Nanobody design against Leptospirillum ferriphilum FliJ

The target is the flagellar FliJ protein of Leptospirillum ferriphilum.

Target sequence: MDGARLEALRKFRLWQQKKAEEGLAQSRQELDMARKRLSDAITGREHGLDALEQEPDSLAWKELCYDYLACQEQRMTDALRQLSASEDVFRDQHRHWMDARNEVEKMDVLIEKDRKIRSGIASYREERRMEDLHSRNAGQGKHT

Starting nanobody, numbered sequentially along the chain: EVQLVESGGGLVQAGGSLRLSCVASGIFLRSAFLAWYRQPPGNERDWVATIANTRSGEADSVKGRFTVSRDNAKNTLYLQMNSLEPEDTATYYCWDVNRRIWGQGTLVTVSS

This is the structural model for those sequences.
């Protein structure tokens, strides 16, 4: 695979990595949102329990608190399901991103190997040029 | 920052009606536990009415006369007050149970 093909493939792998990064970031955002929903539901339940004592002689107030608490418990159940699903998606996206990153790293290794080969050829050619120049200046450029 | 802003108070004659509004900012009203309280002059704050997720309720003193509702799209809690009596004279407050935050209040004066 020549140097031009290596650079083109590297650009493609970088594009793949960028797309994987976008997917991972979106899945991370969804995971964070799921975590916040669960935290909010837990806090709401705690405050609903505390509120039961605010109007201790009112049956109507207590019934409203229990209605609120039931909704918070349902929100907790739903949030746990969403969290589990978001964790699965995040795990898959993280694996996908790691694979894409590894492919770019492979290309970087191949390109560095190619650069070293080219640099070594250039150094060899320069050494031969200097040897030819040195021999010619010393009157040895036309040996037999 | 969370804020509750009440409006709609004023002077009304006995037997009249008013609708109070509580506009919430910084929170989603749909998931909030909000209550209306009132403080008559020189007295403590008393519970008036509450809407929870699926139910609403009122204190016995206002049952049948006051109705609480909300508009989630406008993030606004309402208190419809009918058949007002001079004893309903008070500053009316919106209160967020979860965050323990009061609004500034809106004064309702009911004259004979």

All structures and binding effects here are computed predictions, and none is a measurement.

1. Is predicted binding preserved in the Ser56Asp, Gly57Asp mutant? No, it falls sharply. In the starting design both CDR2 residues graze the target's Leu64, whereas the mutant cannot be placed reliably. Crowding carboxylates beside a hydrophobic side chain may be costly, though this pair cannot show which replacement matters. The starting design remains the running best.

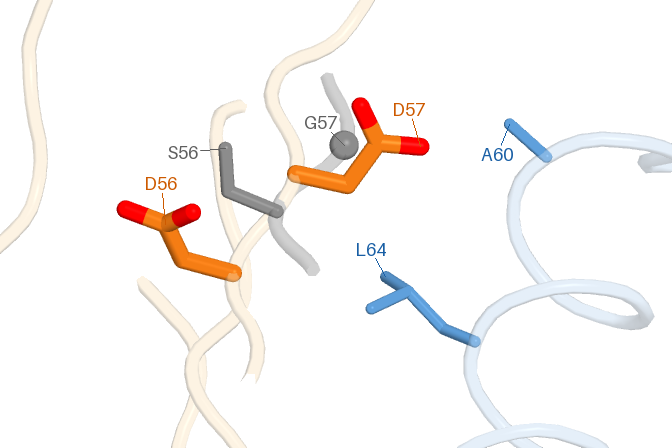
Gly57Asp and Ser56Asp with target Ala60 and Leu64, showing old side chains in gray, new ones in orange and target residues in blue. Throughout, dashed lines are the polar contacts of just the one model drawn; only those that persist from model to model count as bonds in the text.

2. Up, down or flat: where does predicted binding go after Ser31Ala, Phe33Asp, Asn53Arg and Arg100Ile? Far down, with no dependable binding position. Ser31 makes only glancing contact, but Phe33 lies against target Cys65 and Tyr68, Asn53 forms a backbone hydrogen bond with target Asp67, and Arg100 pairs with target Asp50. Losing both an aromatic ring and a salt bridge is a plausible cause.

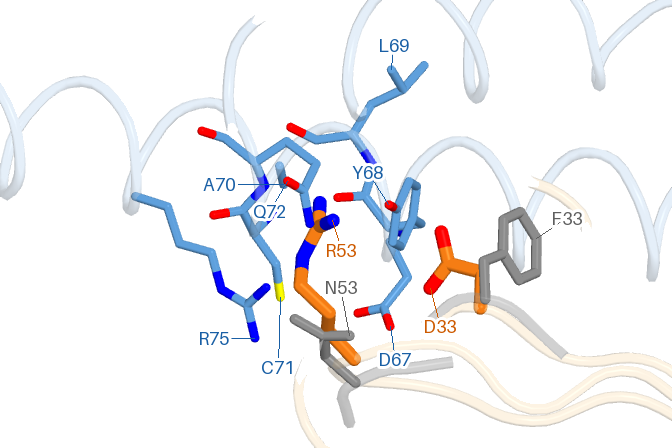
Phe33Asp and Asn53Arg laid onto the earlier pose, with target residues including Asp67, Tyr68, Cys71 and Arg75.

3. In the model, do Trp95His and Arg99Ile tighten or loosen the complex? Neither, to any clear degree. In CDR3, His95 brushes target Gln54 as the tryptophan does, while Ile99 gives up the arginine's faint contact with target His47. Elsewhere, new packing on target Tyr68 may offset lost hydrogen bonds to target Gln54 and Asp67. The starting design stays.

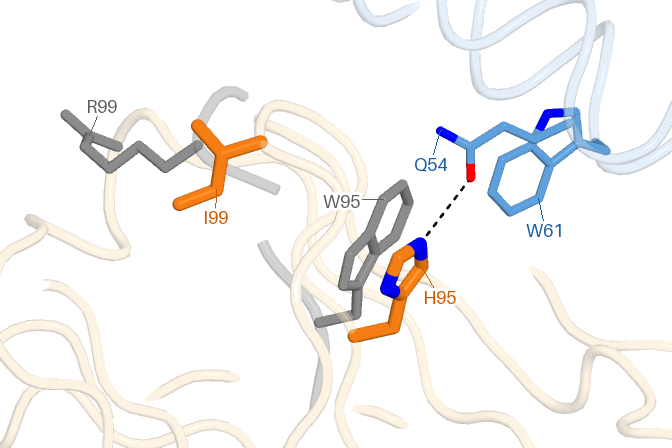
Trp95His and Arg99Ile with target Gln54 and Trp61.

4. What impact does Ser56Glu have on predicted binding strength? Essentially none. Like the serine, the glutamate only skims target Leu64. A negative charge is therefore tolerated here, which suggests that the first mutant suffers from Asp57 or from the aspartates together.

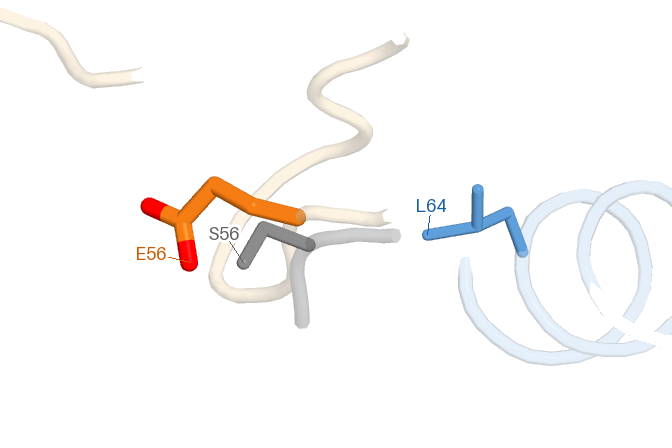
Ser56Glu with target Leu64.

5. Does modelled binding survive Ser31Tyr, Thr54Glu, Arg55Trp and Arg100Gln? No, it is greatly reduced, and the mutant's placement is uncertain. In the running best, Thr54 hydrogen-bonds to target Asp67, while Arg55 and Arg100 form salt bridges with target Glu63 and Asp50. Removing these positive charges and adding a negative one probably suits such an acidic surface poorly, although the bulky new rings could also contribute.

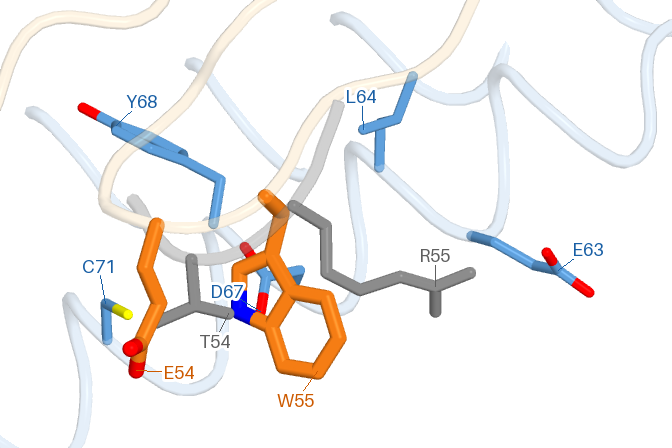
Arg55Trp and Thr54Glu laid onto the earlier pose, with target Glu63, Leu64, Asp67, Tyr68 and Cys71.

6. Is predicted binding up, down or flat after Ser56Thr? Flat. The extra methyl group leaves the contact with target Leu64 marginal. The binder's Trp47 shifts from target Leu64 to Ser58, and its Thr50 and Ala52 gain packing on target Trp61 and Tyr68, but Asn53 loses its backbone bond to target Asp67. The running best is unchanged.

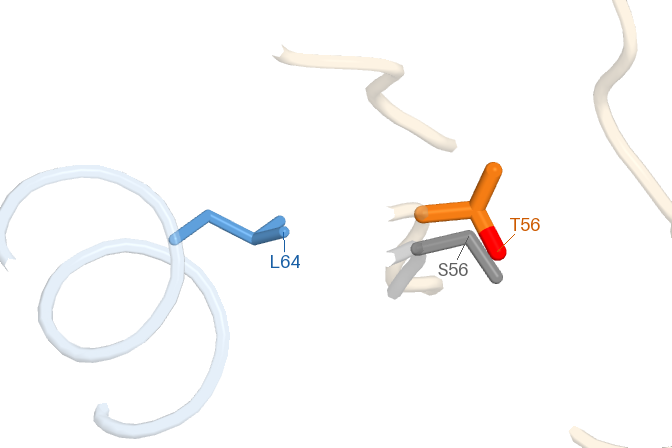
Ser56Thr with target Leu64.

7. Does Asn98Asp tighten or loosen the modelled complex? It leaves it much as it is. This CDR3 residue keeps its backbone hydrogen bond with target His47, and trades its bonding and packing with target Tyr68 for further hydrogen bonding to the histidine. The exchange appears even, and Asn98 stays.

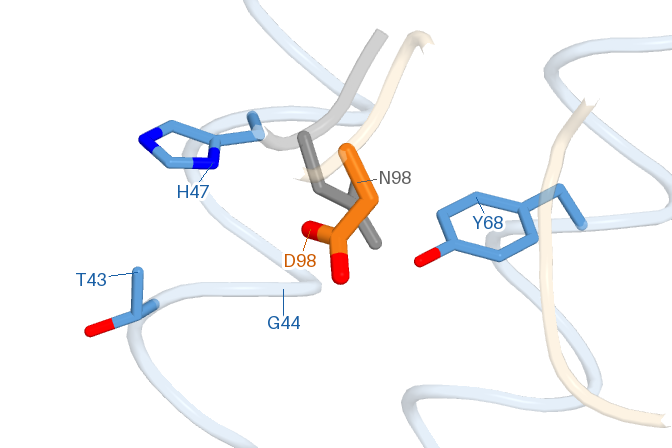
Asn98Asp with target Thr43, Gly44, His47 and Tyr68.

8. How do Ser56Thr and Gly57Ala affect predicted binding strength? It increases. Thr56 remains at the edge of the interface, but Ala57 settles against target Ala60 and Leu64, where glycine hardly makes contact. Since Ser56Thr alone is neutral, the gain points to the alanine, whose methyl group seems to fit this small nonpolar patch. This mutant becomes the running best.

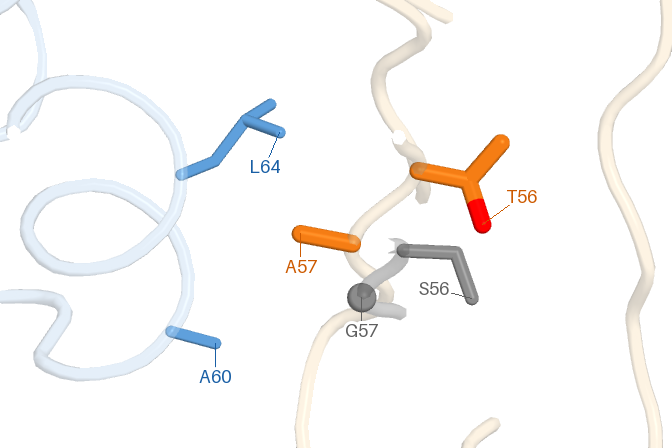
Gly57Ala and Ser56Thr with target Ala60 and Leu64.

9. Is predicted binding preserved with Arg100Lys? Yes, essentially. Lysine keeps the CDR3 salt bridge to target Asp50 while losing the arginine's packing on target Gln54. The positive charge seems to matter more than the group carrying it. Arg100 stays in the running best.

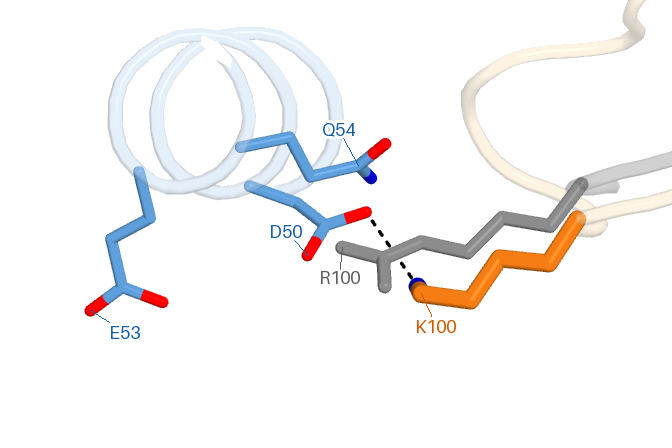
Arg100Lys with target Asp50, Glu53 and Gln54.

10. Up, down or flat: what is predicted for binding after Phe33Pro, Thr50Asp, Arg55Tyr and Asn98Asp? Steeply down, and the model finds no convincing complex. In the running best, Phe33 covers target Ala51, Leu64, Cys65 and Tyr68, Thr50 rests on target Trp61 and Leu64, and Arg55 now pairs with target Asp67. Asn98Asp is tolerated alone in the starting design, so suspicion falls on the missing phenyl ring, the charge placed against hydrophobic residues or the change at 55.

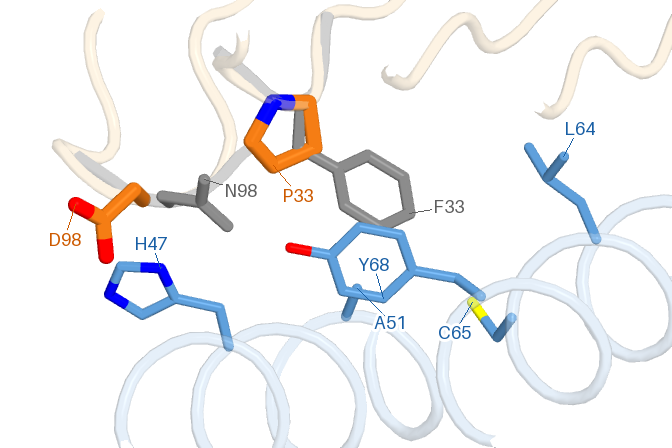
Phe33Pro and Asn98Asp laid onto the earlier pose, with target His47, Ala51, Leu64, Cys65 and Tyr68.

11. In the model, does Asn53Glu tighten or loosen the complex? It tightens it. The glutamate keeps this CDR2 position's packing on target Tyr68 and adds a salt bridge to target Arg75, which its extra length and negative charge probably make possible. In CDR1, Ala32 and Phe33 also gain contact with target Tyr68 and Gly48, respectively. Glu53 joins the running best.

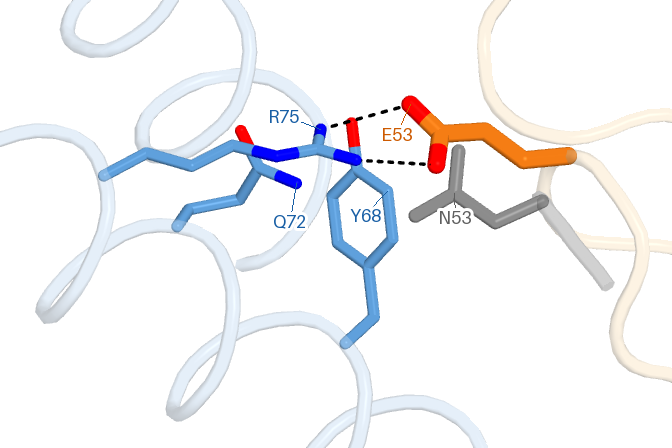
Asn53Glu with target Tyr68, Gln72 and Arg75.

12. What do Arg55Val and Arg100Val do to predicted binding strength? It drops heavily, leaving no trustworthy arrangement of the two proteins. Arg55 by now only grazes target Leu64, Asp67 and Cys71, whereas Arg100 still pairs with target Asp50 and lies against Gln54. The lost salt bridge is the likelier cause, but a short, branched valine might also sit badly at 55.

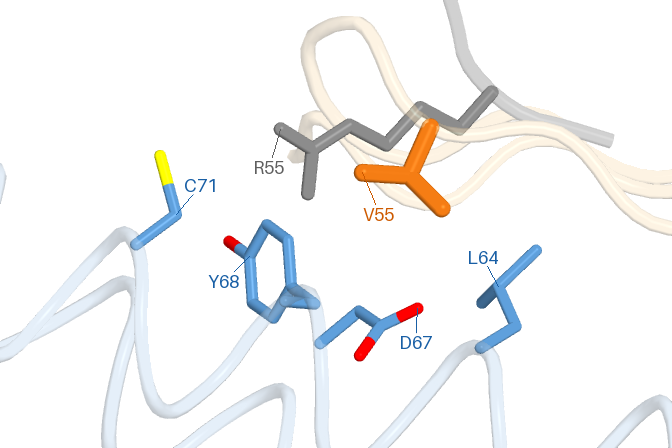
Arg55Val with target Leu64, Asp67, Tyr68 and Cys71.

13. Is modelled binding preserved with Ala32Ser, Ala52Val, Arg55Leu and Arg100Lys? Preserved and improved. Val52 adds target Tyr68 to the alanine's contact with Leu64, and Leu55 lies against target Asp67 and Tyr68, which it engages more closely than the arginine does. Lys100 keeps the salt bridge to target Asp50. Ser32 gives up packing on target His47 and Tyr68, but its neighbor Ser31 gains a hydrogen bond to that histidine. Fuller nonpolar cover of the tyrosine may explain the gain, although no single replacement can be credited. All four enter the running best.

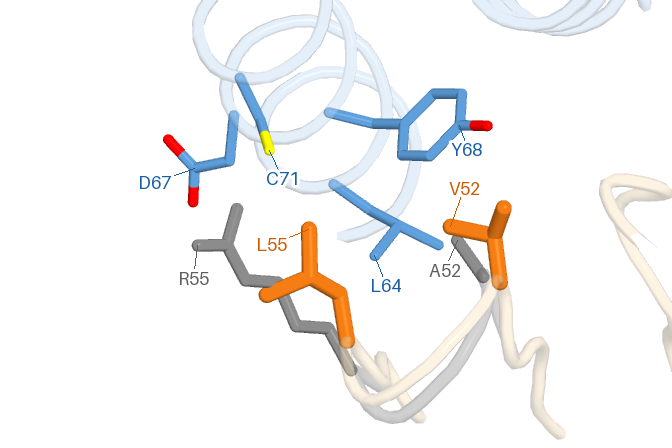
Arg55Leu and Ala52Val with target Leu64, Asp67, Tyr68 and Cys71.

14. Does predicted binding go up, go down or stay flat with Glu58Tyr? It stays flat. Either side chain at this CDR2 position scarcely reaches target Ala60, so the ring apparently has little to lie against. The binder's Leu55 gains packing on target Leu64, while Ser31 loses hydrogen bonding to target His47. Glu58 is retained.

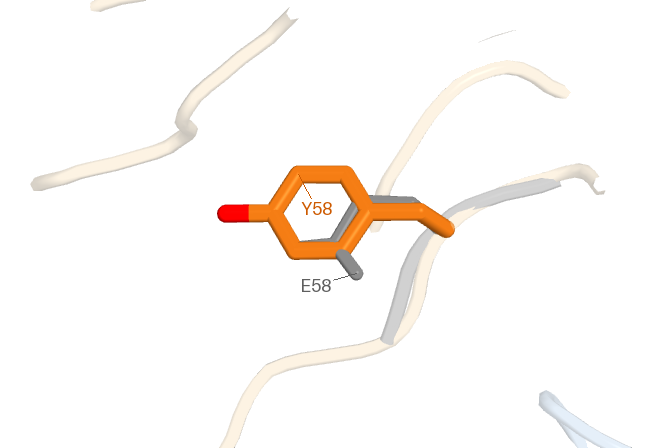
Glu58Tyr, with no target residue close enough to be drawn.

15. Do Phe28Leu and Glu58Tyr together tighten or loosen the modelled complex? Neither, appreciably. Position 28 in CDR1 has no lasting contact with the target as phenylalanine or leucine, and the other changes repeat those of Glu58Tyr alone. The running best stands.

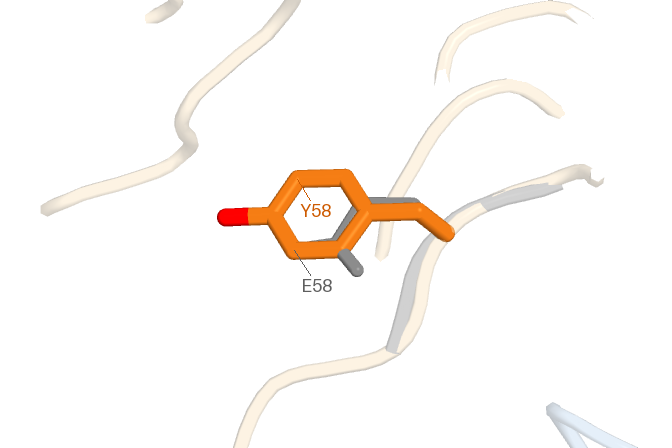
Glu58Tyr in the double mutant, with no target residue near enough to be shown.

16. What is the impact of Thr56Leu and Glu58Gln on predicted binding strength? It is largely unaffected. Leu56 and Gln58 remain on the fringe of target Leu64 and Ala60, so even a larger hydrophobic side chain at 56 finds little to grip. The binder's Arg30 comes near the like-charged target Arg75 without an evident net cost. Neither replacement is kept.

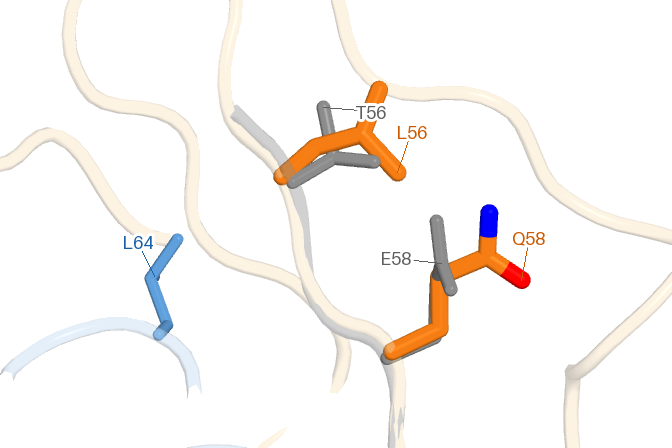
Thr56Leu and Glu58Gln with target Leu64.

The best design overall is mutant 13, which carries Ala32Ser, Ala52Val, Asn53Glu, Arg55Leu, Ser56Thr, Gly57Ala and Arg100Lys. It is predicted to bind far better than the starting design, with moderate confidence in the modelled interface.

Final sequence: EVQLVESGGGLVQAGGSLRLSCVASGIFLRSSFLAWYRQPPGNERDWVATIVETLTAEADSVKGRFTVSRDNAKNTLYLQMNSLEPEDTATYYCWDVNRKIWGQGTLVTVSS

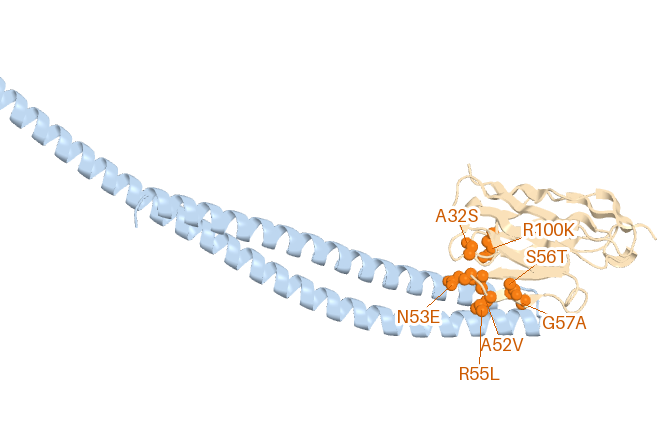
The whole final complex, with the target in pale blue, the binder in pale orange and side chains that differ from the start as orange spheres.

The predictions favor a binder that covers the target's helical surface around Ala51, Trp61, Leu64, Cys65 and Tyr68 with mostly nonpolar side chains. Phe33 spreads an aromatic ring across this patch, supported by Thr50 and Val97, while framework Trp47 covers target Pro56, Ser58, Ala60 and Trp61. Trp47 and Val97 are never varied, so their roles rest on contacts alone. A small methyl group at binder position 57 suits target Ala60 and Leu64, and Val52 and Leu55, which arrive together, lie against target Tyr68.

Around this core, the predictions favor complementary charges: glutamate at binder position 53 for target Arg75, and lysine or arginine at 100 for target Asp50. The binder's polar Ser31 and Asn98 hydrogen-bond with target His47. Binder positions 28, 56, 58, 95 and 99 tolerate the replacements tried but offer no clear gain.

The predictions argue against removing the ring at 33, losing the positive charge at 100, or placing acids at 50, 54 or 57, beside the target's hydrophobic patch and Asp67. Each of these warnings is an inference from mutants with more than one replacement.